# Side-chain replacements in a minibinder against a bacterial MoaD/ThiS family protein

The surface covered by the binder, on a bacterial MoaD/ThiS family protein, comprised a face of short strands, the neighboring loops and helices, and the glycine-rich C-terminal tail. The 85-residue minibinder met it with its second and third helices.

Target sequence: MNIAVEIAFSFKQKMDESYRNLDLPSDATVLEGLHLLADRFPVFRERVFDDTGSIRRNINALINGSNVQFREGLNTVLHAGDRLTVLPPVGGG

Starting binder sequence: SELLDYISKIKLSDLNKAILHGLIFSYKTGTKEERKEFYEAVMDLANERGDEDFQKLLEKFSEAVDSAKDKQELLDKFRKSVNSQ

The two are predicted to dock like this:
């Protein structure tokens, strides 16, 4: 399935524009989408994941403008045509 | 907070509310460099989406932040700026 990606970090300027669309397995979660971005783009891994391989605290993920914290968090399932927006740490997660 | 309460009353998409809440948090908890970086990133995102009204709102918030000495003055300046349209 294909999803659209928006990144509200200045480091996206170091990423090839292919980040804007991801192909994911069916039933992939937001976390799996973030891992795929980190696998393809070292700067995304460096800035979004810590040294243990865990996502940094308070990274915000939105699906179609809705923050996943009000759903299943990073385990929220993505669907074809979804728009995933990743925001930097902005206090309390 | 009174600022967060005010923002909840502005008609905004869920994304734009999340962005503005993030700006407030970066103002409270971030270094000046972290605040600038976040502001530039979200302004760029608003531009990519063609959301001119939100770009103007972000500019008004930034101007209020730059001129305010405390959170109450920030709220007063931002509210005045938004209501002057």
């Amino acid at each position: 399935m294909n999803i659209a990606v928006e990144i509200a970090f200045s480091f996206k300027q170091k990423m090839d524009e292919s980040y804007r669309n991801l192909d994911l397995p069916s039933d992939a979660t937001v976390l799996e989408g973030l891992h795929l971005l980190a696998d393809r783009f070292p700067v995304f891994r460096e800035r979004v994941f810590d040294d243990t391989g865990s996502i940094r605290r308070n990274i915000n993920a939105l699906i179609n403008g809705s923050n996943v914290q009000f759903r299943e968090g990073l385990n929220t399932v993505l669907h074809a045509g979804d728009r995933l927006t990743v925001l930097p740490p902005v206090g309390g997660g | 907070s009174e600022l967060l309460d005010y923002i909840s009353k502005i008609k905004l998409s869920d994304l734009n509310k999340a962005i503005l809440h993030g700006l407030i948090f970066s103002y409270k908890t971030g270094t000046k460099e972290e605040r600038k970086e976040f502001y530039e990133a979200v302004m760029d995102l608003a531009n990519e989406r063609g959301d001119e009204d939100f770009q103007k709102l972000l500019e008004k918030f930034s101007e209020a932040v730059d001129s305010a000495k405390d959170k109450q003055e920030l709220l007063d300046k931002f509210r005045k700026s938004v209501n002057s349209q």

All structures and binding changes came from computational prediction, and none was measured. Each round modified the incumbent, the best design up to that point, and was compared with it.

## 1. A18S/F25Q

The binder replacements A18S/F25Q, both in helix 2, were computed to be favorable. A18 had only grazed target L62 and L87, whereas the serine hydroxyl formed a hydrogen bond to the backbone of target G65. F25 had lain against target V90 and G91; glutamine kept only V90. Binder S26 also gained contact with V90, and binder T29 hydrogen-bonded to its backbone. Exposed loop backbone plausibly suited polar partners, although neither replacement could be credited alone. The variant became the incumbent.

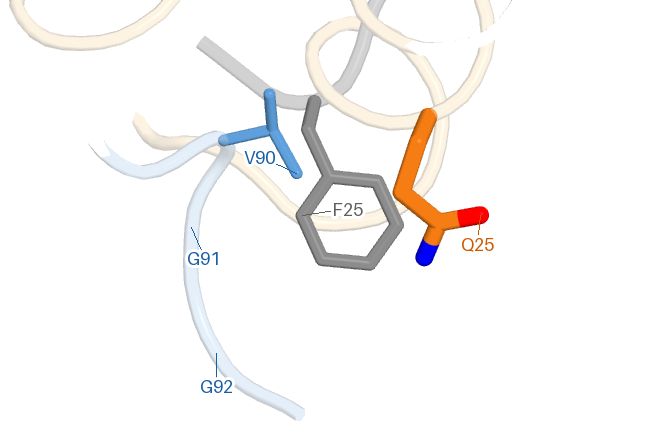
F25Q beside target V90, G91 and G92, with the old side chain in gray, the new one in orange and target residues in blue. The close-ups each come from a single predicted structure, whose polar contacts are dashed; the text follows the consensus of the predictions, so the two can differ.

## 2. L15F/R49N

L15F/R49N was computed to be strongly unfavorable and was discarded. In helix 2, L15 had rested on target G65. In helix 3, R49 had formed a salt bridge with target E6, despite lying near the like-charged target R83. The variant had no reliably predicted placement, so crowding by the ring and loss of the charge pair both remained possible causes.

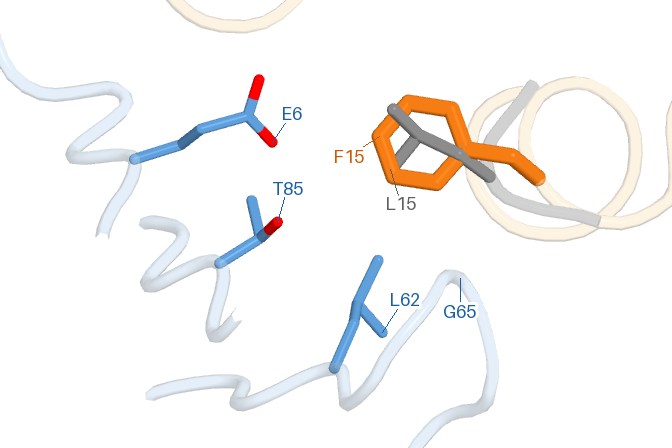
L15F with target E6, L62, G65 and T85.

## 3. V42A

Computed to be neutral, V42A left the incumbent in place. V42, in helix 3, had made only glancing contact with target L87, and alanine made no persistent contact. The bond from binder T29 to the target V90 backbone also disappeared. Neither interaction appeared essential.

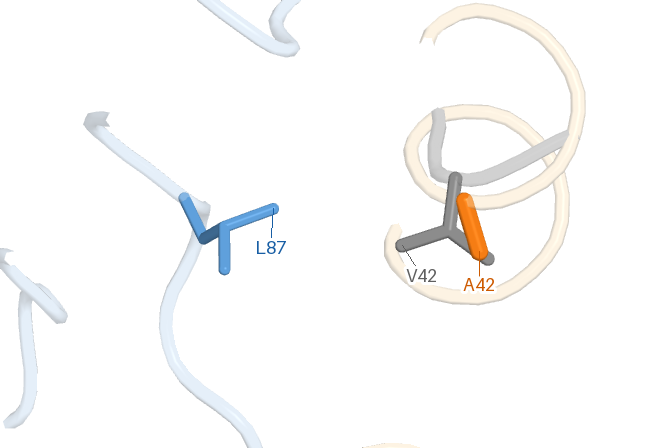
V42A near target L87.

## 4. V42L

At the same position, V42L was computed to be highly unfavorable and was rejected. Valine's light touch on target L87 gave way to a complex that could not be modelled with confidence. Because alanine had been tolerated, the likely problem was too little room for a longer side chain.

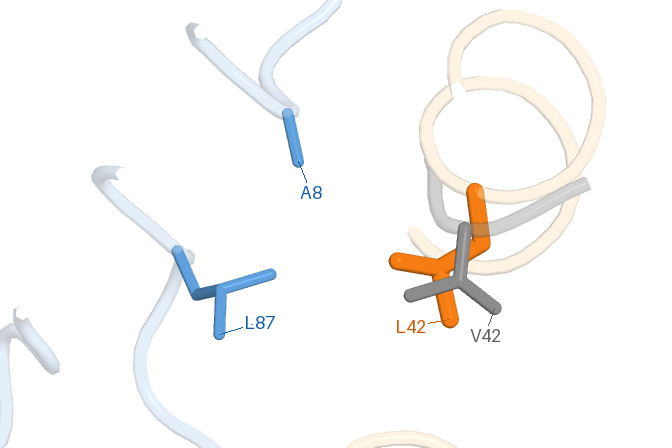
V42L with target A8 and L87.

## 5. L15Y/A41Y

The double replacement L15Y/A41Y was computed to be very unfavorable and was not kept. L15 had contacted target G65, and A41, in helix 3, had sat against target A8 and P88. No dependable binding geometry emerged. Either tyrosine might have obstructed the close approach of its helix.

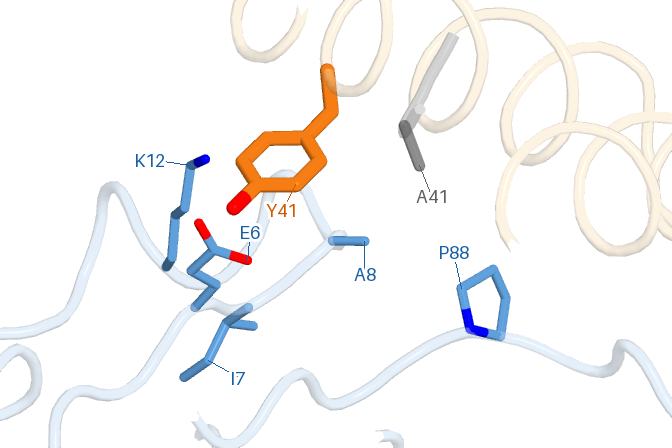
A41Y among target E6, I7, A8, K12 and P88.

## 6. F38L

F38L was computed to be strongly unfavorable, and the incumbent stood. The phenylalanine, in helix 3, had spanned target P88 and V90, but leucine retained only P88. The binder shifted, and its Q25, S26 and T29 all lost their hold on V90. The broad ring apparently helped position the target's tail against helix 2.

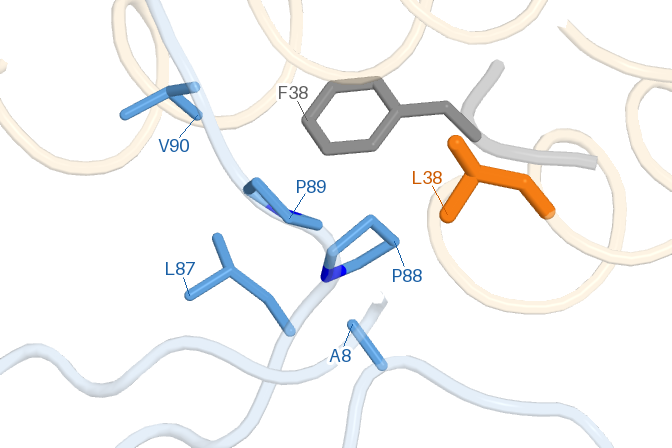
F38L with target A8, L87, P88, P89 and V90.

## 7. E48Q

Replacing a charge with an amide, E48Q, was computed to be unfavorable and was dropped. E48, in helix 3, had formed salt bridges with target K12 and R20; glutamine offered only a hydrogen bond to K12. Binder T29 also lost its bond to the tail. Since the two side chains are similar in size, the negative charge probably mattered beside this basic patch.

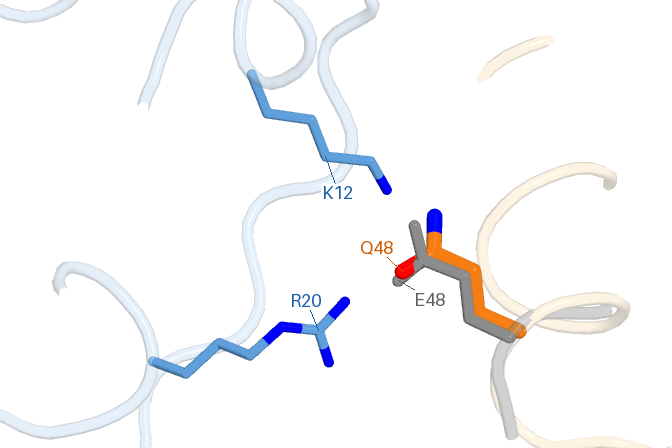
E48Q facing target K12 and R20.

## 8. F38A

F38A was computed to be severely unfavorable and was set aside. Where the ring had covered target P88 and V90, alanine scarcely reached P88. The binder moved, Q25 slid from target V90 to G91, and binder S26 and T29 lost V90. Together with F38L, this suggested that a smaller nonpolar group could not support the tail.

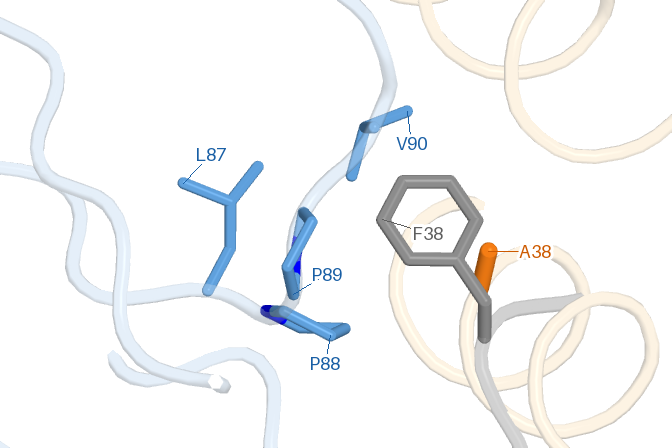
F38A beside target L87, P88, P89 and V90.

## 9. D14N

The helix 2 replacement D14N was computed to be favorable and entered the incumbent. Aspartate and asparagine both lay against target G65, so the contacts did not explain the gain. A neutral amide may have been easier than a carboxylate to shield from water beside the loop.

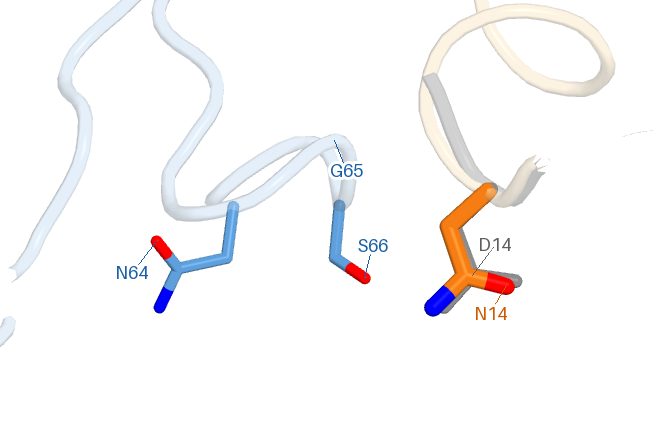
D14N next to target N64, G65 and S66.

## 10. L45A/E48R

In helix 3, L45A/E48R was computed to be highly unfavorable and was not retained. L45 had leaned on target E6, and E48 had paired with target K12 and R20. The variant's position on the target was uncertain. Repulsion between arginine and the basic patch would fit the E48Q result, but the loss of leucine's bulk could also have contributed.

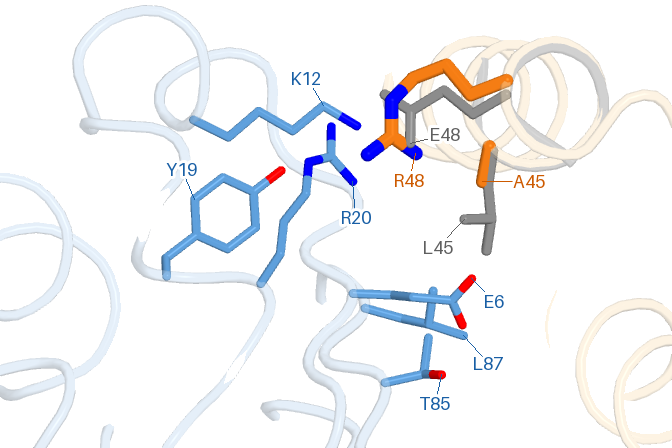
L45A/E48R laid onto the earlier design's pose, with target E6, K12, Y19, R20, T85 and L87.

## 11. A41G

A41G was computed to be favorable and was carried forward. Alanine had pressed against target A8 and P88, whereas glycine only brushed target A8 and F9. Binder L15 gained contact with target T85, and binder E37 with target F9. Although glycine usually destabilizes helices, removing the methyl group may have let the binder settle more snugly.

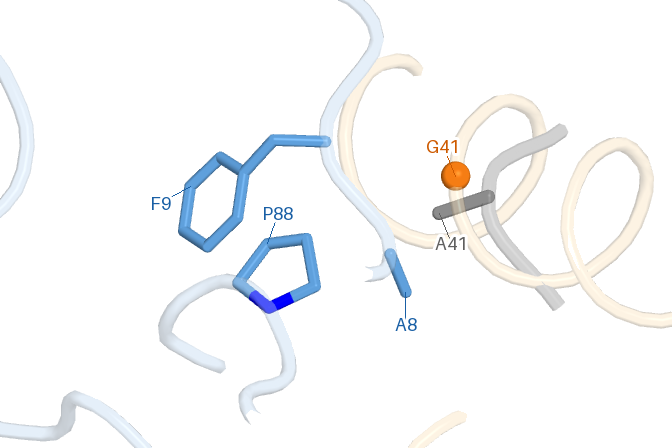
A41G with target A8, F9 and P88.

## 12. E37Y

The incumbent was retained after E37Y, which was computed to be unfavorable. In helix 3, E37 had lain along target F9 and P88 and formed a salt bridge with target R47. Tyrosine preserved the packing but made a hydrogen bond to R47 instead. The neutral hydroxyl was presumably a weaker partner for arginine.

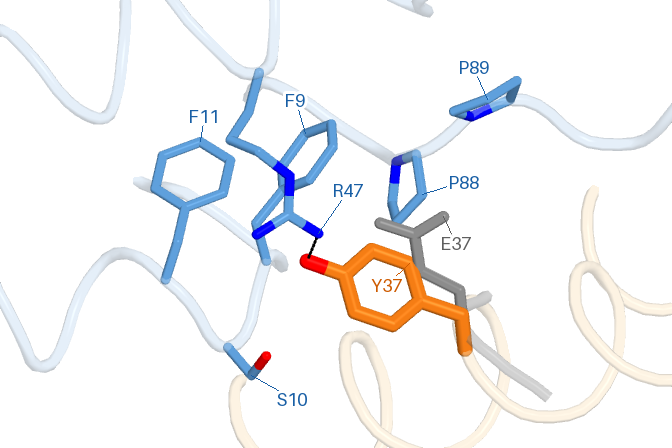
E37Y among target F9, S10, F11, R47, P88 and P89.

## 13. G30Q/D44Q

G30Q/D44Q was computed to be strongly unfavorable and was discarded. G30, in the loop after helix 2, had skimmed target G91; glutamine skimmed P89 and V90 instead. In helix 3, the salt bridge from D44 to target K12 became simple contact with target K12 and Q13. Binder S18, S26 and E37 also lost packing. The missing charge, reduced loop flexibility, or both could have been responsible.

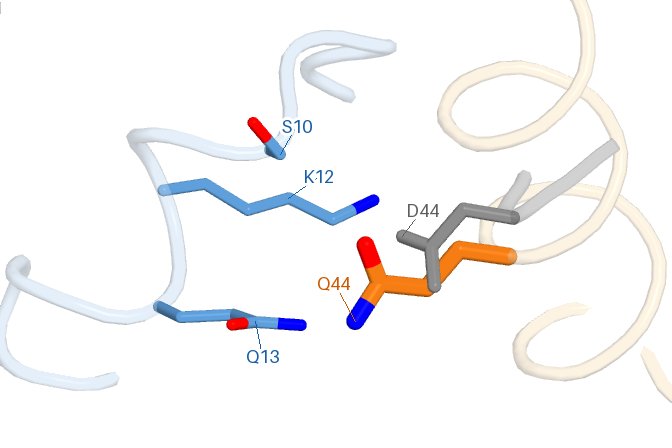
D44Q with target S10, K12 and Q13.

## 14. S18L/D44E

The pair S18L/D44E, computed to be very unfavorable, was rejected. Leucine spread over target N60, L62, L87 and V90 but could not make serine's hydrogen bond to the target G65 backbone. Binder N14 and L15 left G65, while binder L15 and I19 gained target L87. E44 touched target K12 and hydrogen-bonded to target Q13, but lacked aspartate's salt bridge. Added nonpolar contact apparently did not offset the lost polar pairings, though the two effects were not separated.

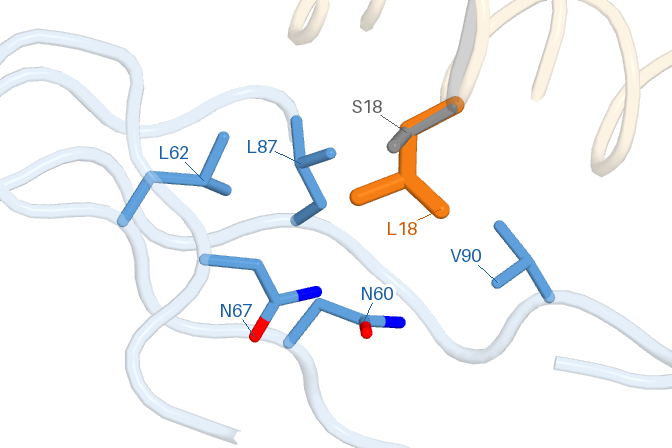
S18L, with the old binder laid onto the new pose, near target N60, L62, N67, L87 and V90.

## 15. L45F

L45F was computed to be unfavorable and was not adopted. Phenylalanine kept leucine's contacts with target E6 and A8 and added target T85. However, binder L15 lost T85, binder N14 lost target G65, and binder R49 lost its salt bridge to E6. The larger ring seemed to gain surface at the expense of other interactions.

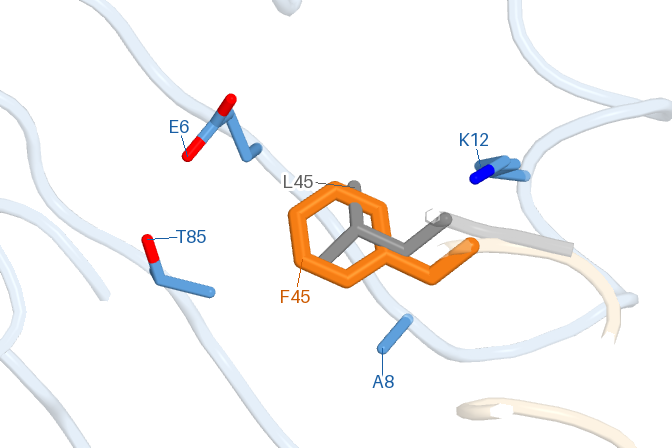
L45F with target E6, A8, K12 and T85.

## 16. G22L

In helix 2, G22L was computed to be favorable and joined the incumbent. Glycine had made marginal contact with target V90, whereas leucine fitted against both V90 and target N60. A backbone hydrogen bond also appeared between binder G30 and V90. Leucine probably filled a vacant space beside the tail and may have steadied the helix.

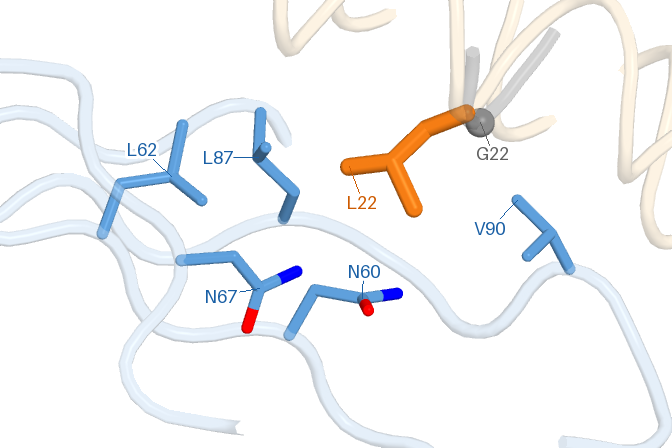
G22L among target N60, L62, N67, L87 and V90.

## 17. T29N

T29N was computed to be essentially neutral and was not carried forward. Near the end of helix 2, asparagine kept threonine's contact with target G91 but lost the hydrogen bond to the target V90 backbone. The bond from binder G30 to V90 was lost too. As with V42A, hydrogen bonding to the tail appeared dispensable.

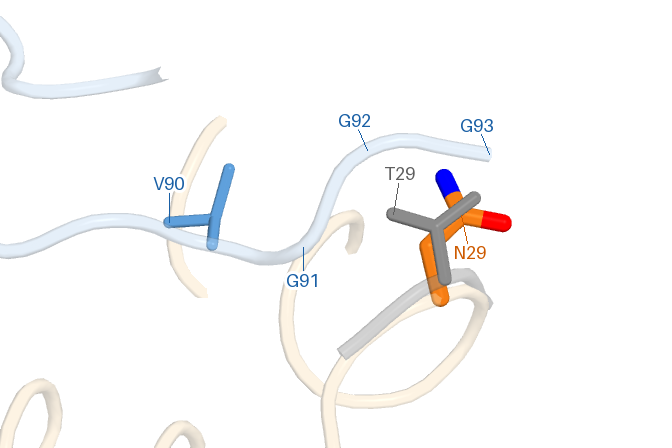
T29N beside target V90, G91, G92 and G93.

## The final design and the target's preferences

The best design, from round 16, carried D14N/A18S/G22L/F25Q/A41G. It had a confidently modelled interface and was predicted to bind far better than the starting design.

Final binder sequence: SELLDYISKIKLSNLNKSILHLLIQSYKTGTKEERKEFYEGVMDLANERGDEDFQKLLEKFSEAVDSAKDKQELLDKFRKSVNSQ

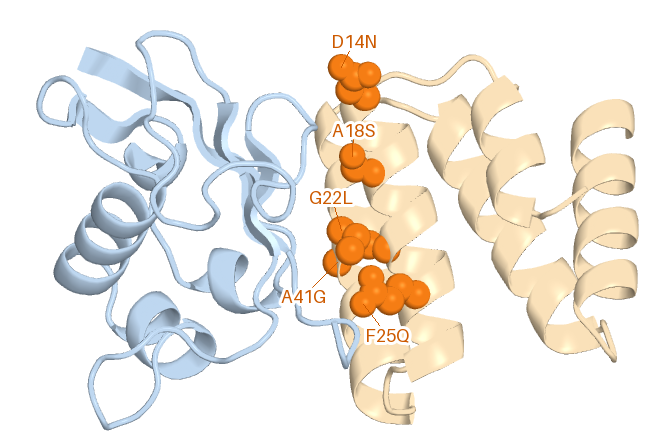
The final complex, with the target in pale blue, the binder in pale orange and side chains that differ from the start as orange spheres.

The predictions favored nonpolar support around the target's tail, with an aromatic ring at binder position 38 against target L87, P88 and V90, and leucine at 22 against target N60 and V90. Beside target G65, they favored a neutral amide at binder position 14. S18 and Q25 were favored as a pair, while position 29 accepted threonine or asparagine.

Along helix 3, the predictions favored acidic residues facing basic ones: binder E37 with target R47, and binder E48 with target K12 and R20. The salt bridges from binder D44 to target K12 and from binder R49 to target E6 were also retained, although they were only ever replaced in combination.

Binder position 41 fared best as glycine, 42 as valine or alanine, and 45 as leucine. The predictions argued against shrinking F38, neutralizing E37 or E48, and enlarging positions 42 or 45. Aromatics at 15 or 41 and leucine at 18 also warranted caution, on the weaker evidence of paired replacements.